# Substitutions in a minibinder against a stress-response A/B barrel domain-containing protein

The target is a stress-response A/B barrel domain-containing protein from the unclassified Parcubacteria group.

Target sequence: MIIHVALFKWRSEAAPATIEKLINDIRGLKNKIPQIVDIYVGENFSKWAKEYTHAVVVTTRSREDLDAYRAHSDHKPIADLCDSLEADSIGFDFES

Starting binder sequence: SVDIRIRSKNPDTRRGIRAVFRIIIRMVRRGSGIDRSVVRALAEVALEVAERDPDGDDAFTEEEVADLRALLQ

Every structure and binding outcome described here is computed, and none is measured.

## D3G/R7H/R22W/V45Y

The starting binder is the initial reference. Its loop residue D3 forms a salt bridge with target R63, and R7 pairs backbones with target G91. Helical R22 and V45 rest on target W48 and F94, respectively. Against the target, D3G/R7H/R22W/V45Y is predicted to perform worse than the reference. No reliable complex emerges, and no single substitution can be blamed.

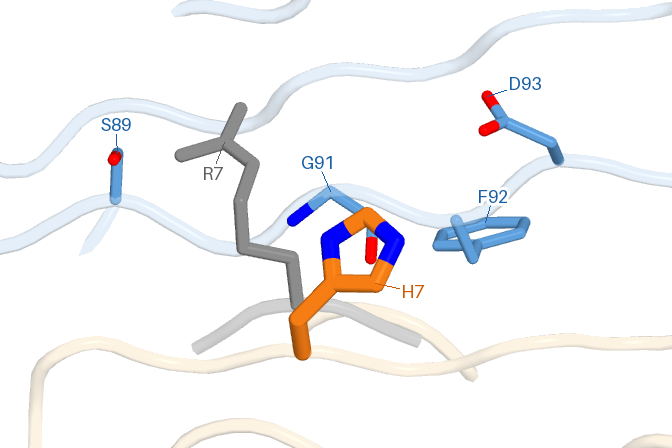
R7H near target S89, G91, F92 and D93, with the old side chain gray, the new one orange and target residues blue. These views use one predicted model apiece and draw its polar contacts as dashes; only those that persist from model to model count as bonds in the text.

## R5Q/G16A/I23A/I34M

Binder R5 pairs backbones with target D93, and loop residue I34 lies against target Y40. In helix 1, G16 grazes target L7, Y52 and I90, while I23 meets target G42, N44 and A55. For this mutant, computed binding shows a loss relative to the reference. Its placement is too uncertain to suggest a cause.

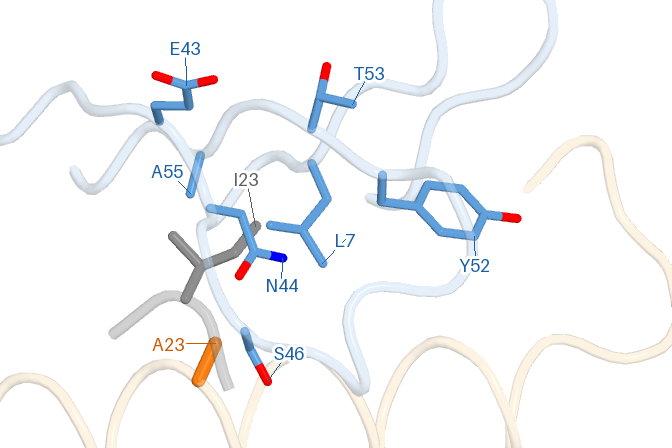
I23A near target L7, N44, Y52 and A55.

## R5Q

Besides its backbone hydrogen bond, binder R5 places a positive charge near target R70. Modeling suggests that, upon R5Q alone, the binder loses affinity. The mutant has no dependable bound structure, so relieving the charge repulsion appears insufficient by itself.

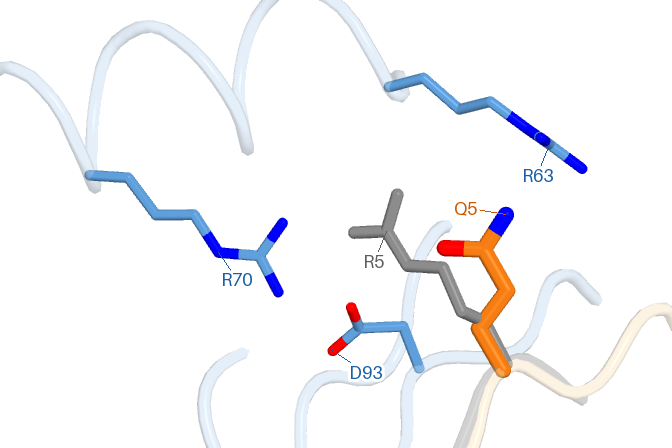
R5Q near target R63, R70 and D93.

## R5Q/V20A/R22A

R5Q now accompanies two truncations in helix 1, where V20 contacts target L7 and F92 and R22 contacts target W48. The predicted effect is favorable for binding, and the mutant becomes the reference.

Binder Q5 keeps the backbone bond without the like charge, A20 keeps both partners, and A22 only brushes the tryptophan. Since R5Q alone fares worse, the gain seems to need at least one alanine, perhaps because small, helix-favoring residues seat the helix more easily.

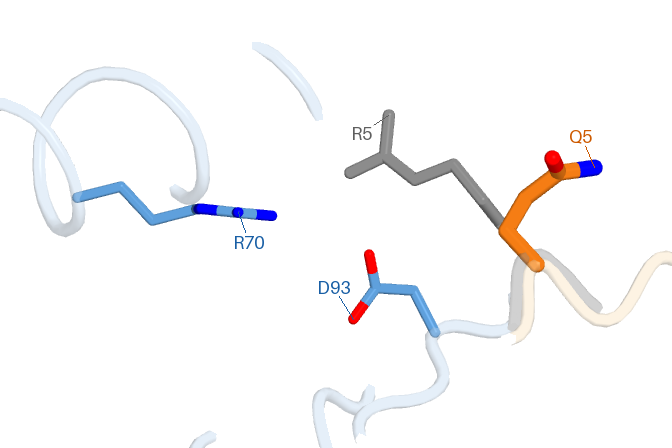
R5Q near target R70 and D93.

## P11L/I34M

Both positions lie in binder loops: P11 has no persistent partner, and I34 touches target Y40. With P11L/I34M installed, the design is expected to prove a superior binder, and both substitutions are carried forward. L11 also lacks a steady partner here and M34 meets the same tyrosine, so the contacts leave the gain unexplained.

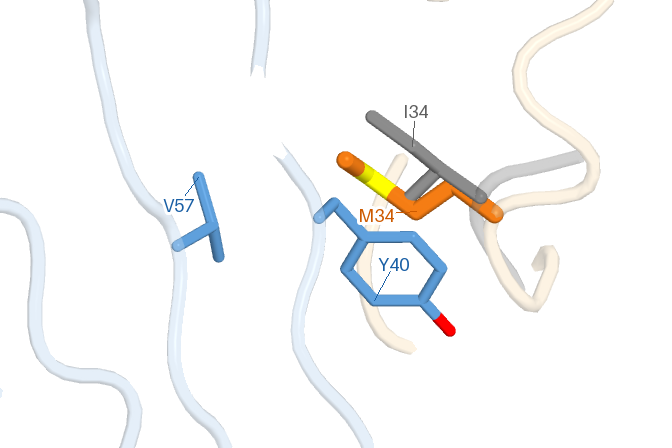
I34M near target Y40 and V57.

## S37E

S37, in binder helix 2, skims target M1. Against the target, S37E is modeled to perform worse than the reference. The glutamate makes the same marginal contact, so it may add charge and bulk for nothing in return.

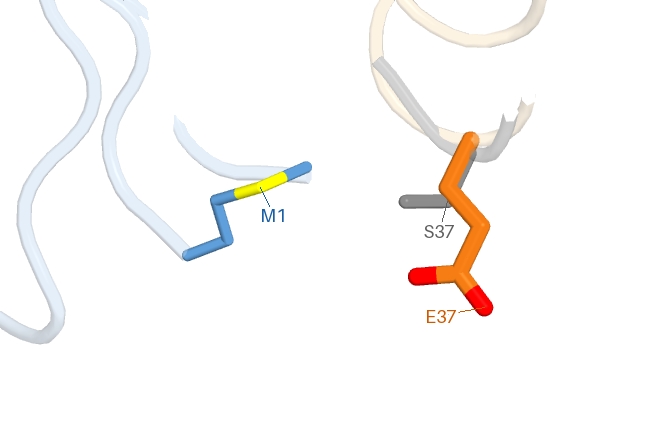
S37E near target M1.

## D3A/I6Y/A19Y

In the reference, loop residue D3 lightly touches target D93 and F94, and I6 brushes target G91 and F92. Helical A19 rests on target Y52. The computed result for binding is parity with the reference, which is retained. Binder Y6 now lies against target F92, while Y19 gains no partner over alanine. The added aromatic bulk brings no evident net benefit.

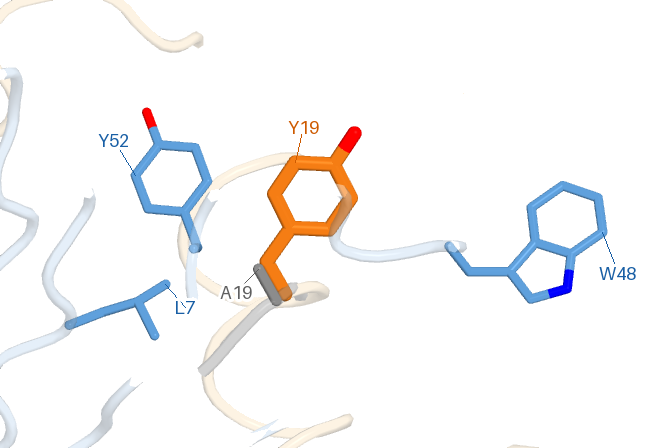
A19Y near target L7, W48 and Y52.

## V45A/E48R/E64Q

V45 in binder helix 2 contacts target F94, whereas E48 and, in helix 3, E64 have no lasting target contact. Modeling suggests that these substitutions cost affinity. A45 still reaches the phenylalanine, R48 finds no partner, and Q64 grazes target W48. Alanine may cover the ring less well, although the altered charge could equally matter.

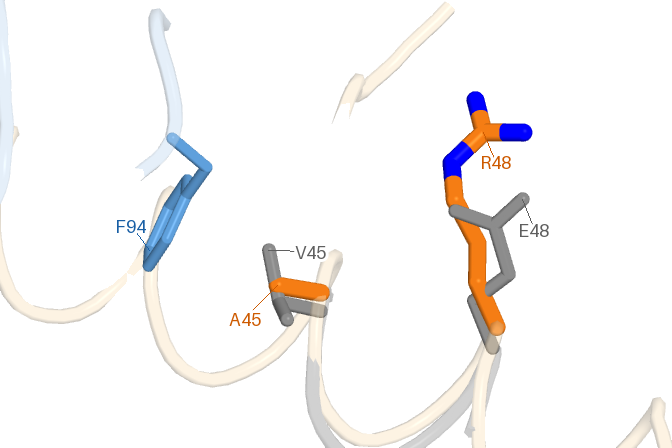
V45A and E48R, shown with target F94.

## I6V/A19I/I23A/R26D

Binder I6 sits at the edge of target G91 and F92. Along helix 1, A19 touches target Y52, I23 meets target G42, N44, H54 and A55, and R26 hydrogen-bonds to target N44. The combined effect is predicted to favor binding, making this mutant the reference.

V6 settles on target F92, and I19 spans target A49, Y52 and I90. A23 retains target N44, while D26 lies against target F45 and hydrogen-bonds to its backbone. Binder S8 gains hydrogen bonds to target D88 and S89, as Q5 loses its bond to target D93. Moving bulk from position 23 to 19 plausibly reseats the binder, but no substitution is isolated.

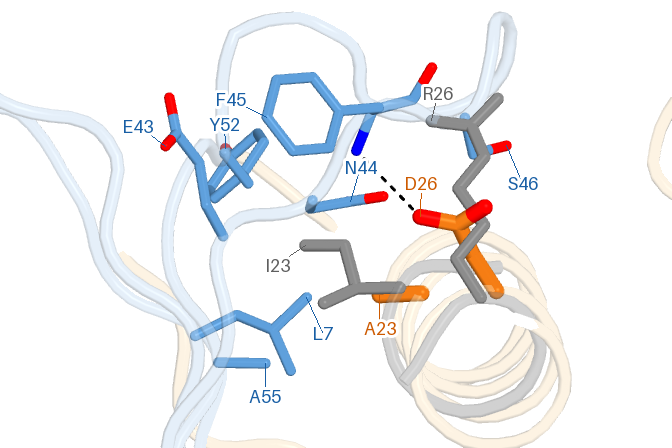
I23A and R26D near target N44, F45, S46 and A55.

## D26S

Binder D26 in helix 1 hydrogen-bonds to the backbone of target F45. With D26S installed, the design is expected to be an equivalent binder, and the reference keeps aspartate. Serine preserves both the bond and the packing, suggesting that a short polar group suffices without a negative charge.

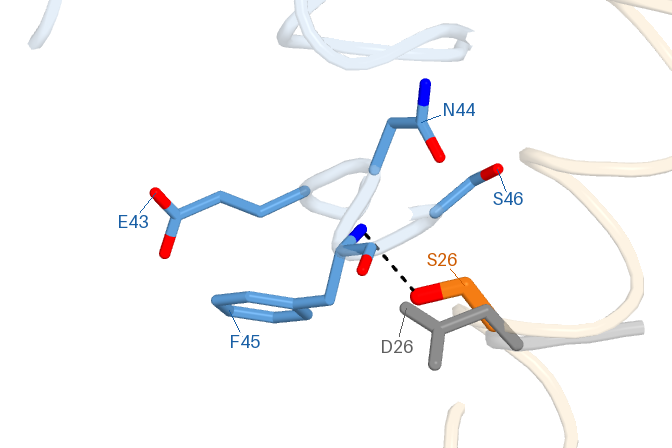
D26S near target E43, N44, F45 and S46.

## V6E/R7N/L11F/I24L

In the binder's opening loop, V6 contacts target F92, R7 forms a salt bridge with target D93, and L11 now rests on target Y52 and I90. Helical I24 touches target V5. Against the target, this mutant is predicted to perform far worse than the reference.

E6 and L24 make only glancing contacts, F11 disengages, and N7 keeps just its backbone bond to target G91. Binder S8 also loses its hydrogen bonds. A carboxylate beside an aromatic ring and the loss of hydrophobic packing are both plausible causes.

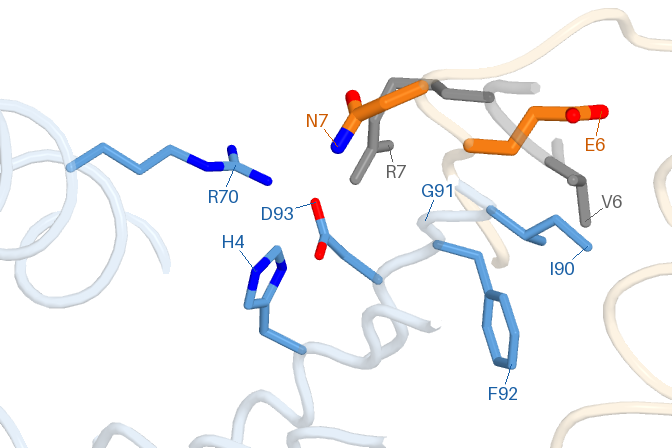
R7N and V6E near target R70, G91, F92 and D93.

## L11P/I17A/S32T

Binder L11 covers target Y52 and I90, helical I17 contacts target F92, and loop residue S32 skims target Y40. Computed binding shows a loss relative to the reference. Neither P11 nor A17 holds a steady contact, while T32 remains peripheral. Lost nonpolar packing is the likely cost, although binder N10 also gives up a hydrogen bond to target D88.

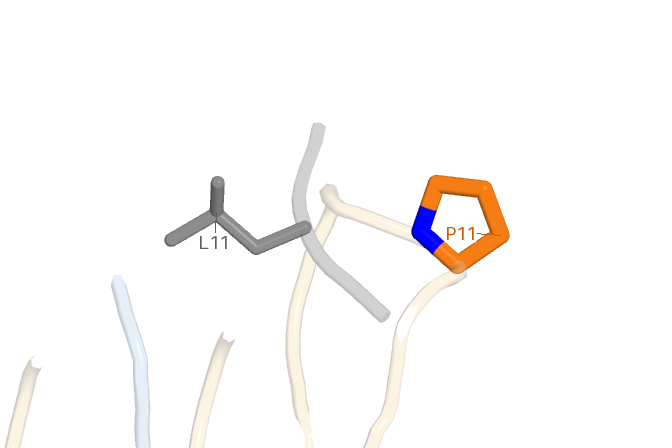
L11P, with the old binder laid onto the new pose and no target residue near enough to draw.

## I19L/R30K/M34V

In binder helix 1, I19 touches target A49, Y52 and I90, and R30 lies along target F45. Loop residue M34 reaches target Y40 and V57. Modeling suggests a large loss of affinity upon I19L/R30K/M34V. No trustworthy complex is available to explain it, but each substitution preserves chemical class, which points to side-chain shape and reach.

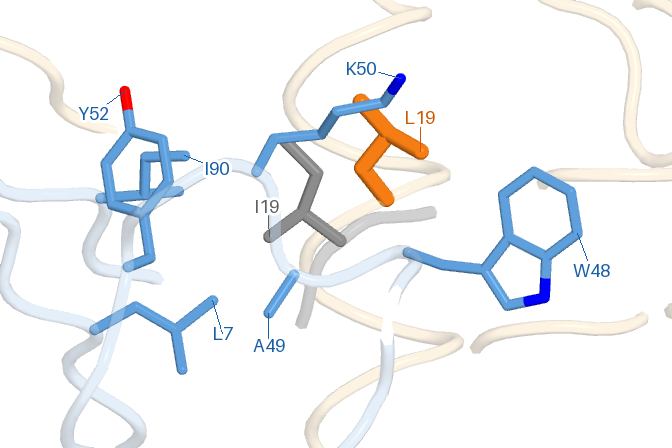
I19L near target W48, A49, Y52 and I90.

## R7H

Binder R7 pairs with and packs against target G91, and its charge lies near both target D93 and R70. The predicted effect of R7H is neutral for binding, so arginine stays. Histidine keeps only the backbone bond. The salt bridge thus appears dispensable, possibly because the neighboring repulsion disappears with it.

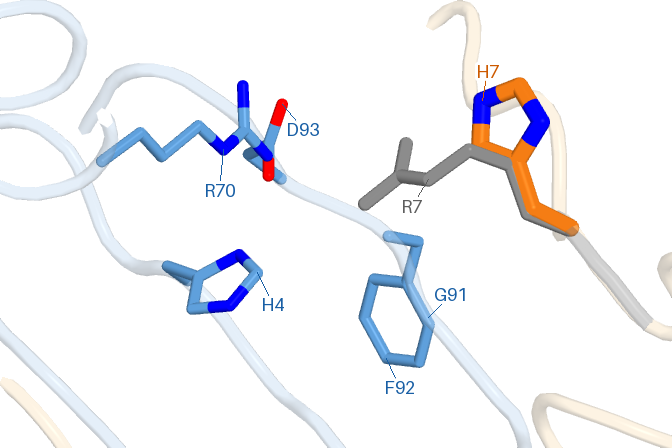
R7H near target R70, G91, F92 and D93.

## I4L/R7L/K9F

Along the opening loop, I4 contacts target F92 and F94, R7 engages target G91 and D93, and the K9 backbone hydrogen-bonds to target D88. With I4L/R7L/K9F installed, the design is expected to be a far inferior binder. It cannot be placed reliably. Since histidine is tolerated at position 7, the missing salt bridge alone is an unlikely cause; a more hydrophobic loop may instead favor another conformation.

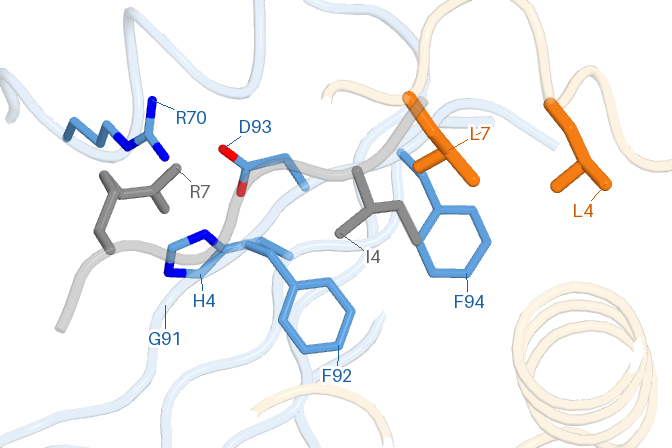
R7L and I4L, laid onto the earlier design's pose, near target G91, F92, D93 and F94.

## M34V/D35V/V38N

Binder M34 meets target Y40 and V57, and the D35 backbone hydrogen-bonds to that tyrosine. V38 in helix 2 rests on target M1 and T59. Against the target, this mutant is predicted to perform far worse than the reference, and its bound arrangement is uncertain. Both mutants containing M34V fall sharply, hinting that valine is too short, though neither isolates it. Polar N38 may also suit its site poorly.

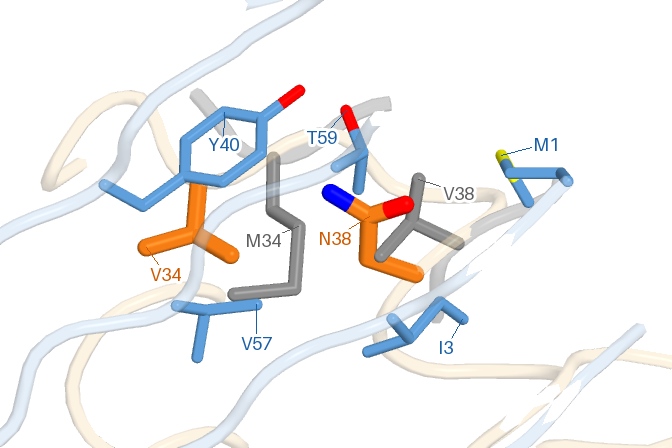
V38N and M34V, laid onto the earlier design's pose, near target M1, Y40, V57 and T59.

## I17L

I17 in binder helix 1 lies against target F92. For I17L, computed binding shows a gain over the reference, and the substitution is adopted. Leucine touches the same ring, and binder N10 loses a hydrogen bond to target D88, so the contacts do not explain the gain. Leucine's greater helix propensity or a better fit may contribute.

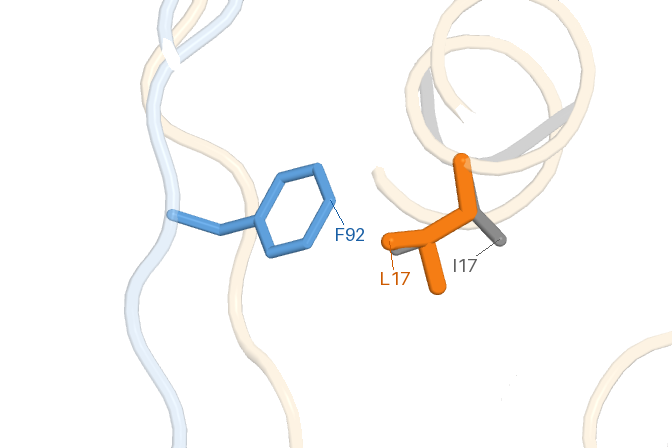
I17L near target F92.

## L11A/L17F/I19Y/A59E

Binder L11 and I19 share target Y52 and I90, with I19 also reaching target K50. L17 contacts target F92, and loop residue A59 has no steady partner. Modeling suggests that this mutant loses much of its affinity.

A11 disengages and Y19 no longer reaches target I90, while F17 keeps its partner and E59 finds none. Uncovering target I90 is a plausible cause, though crowding by the new rings cannot be excluded.

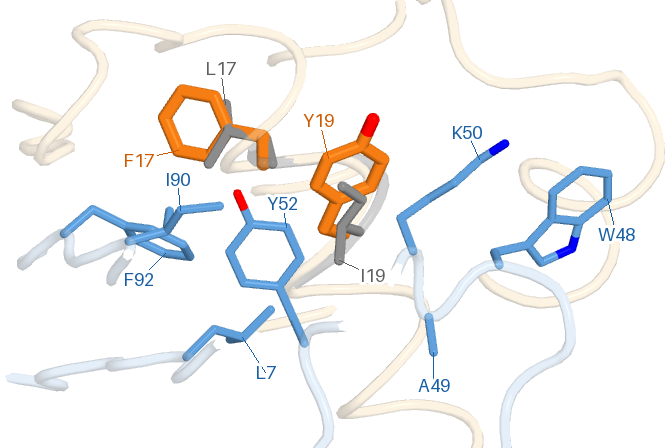
I19Y and L17F near target K50, Y52, I90 and F92.

## R5Q/I6V/P11L/I17L/A19I/V20A/R22A/I23A/R26D/I34M

The best design is the reference established by I17L. It is predicted to bind far better than the starting binder, with a confidently modeled interface.

Final sequence: SVDIQVRSKNLDTRRGLRIAFAAIIDMVRRGSGMDRSVVRALAEVALEVAERDPDGDDAFTEEEVADLRALLQ

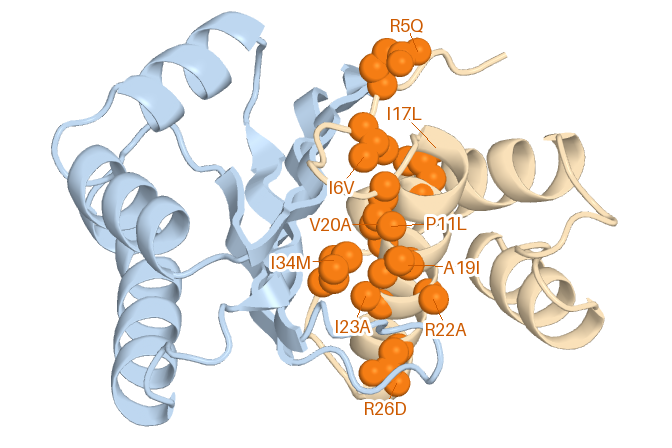
The final complex, with the target pale blue, the binder pale orange and side chains that differ from the start as orange spheres.

The predictions favor hydrophobic cover for target F92 and F94, supplied by binder I4, V6, L17, A20, F21, L42 and V45. They likewise favor aliphatic L11 and I19 over target Y52 and I90, and binder M27 and M34 around target Y40. Alanines suit binder positions 20, 22 and 23, although most of these preferences come from combined substitutions.

The favored polar contacts rely largely on backbone groups. Binder residues 7 to 10 hydrogen-bond to target G91, S89 and D88, with arginine or histidine acceptable at position 7. Aspartate or serine at position 26 engages the backbone of target F45.

The predictions disfavor glutamate at binder position 37. With less certainty about individual causes, they also argue against charge at 6, small residues at 11, 17 or 45, valine at 34, a polar residue at 38, and hydrophobic replacements at 7 and 9. Even conservative exchanges deserve separate evaluation, because modeled binding to this surface responds to shape as well as chemical class.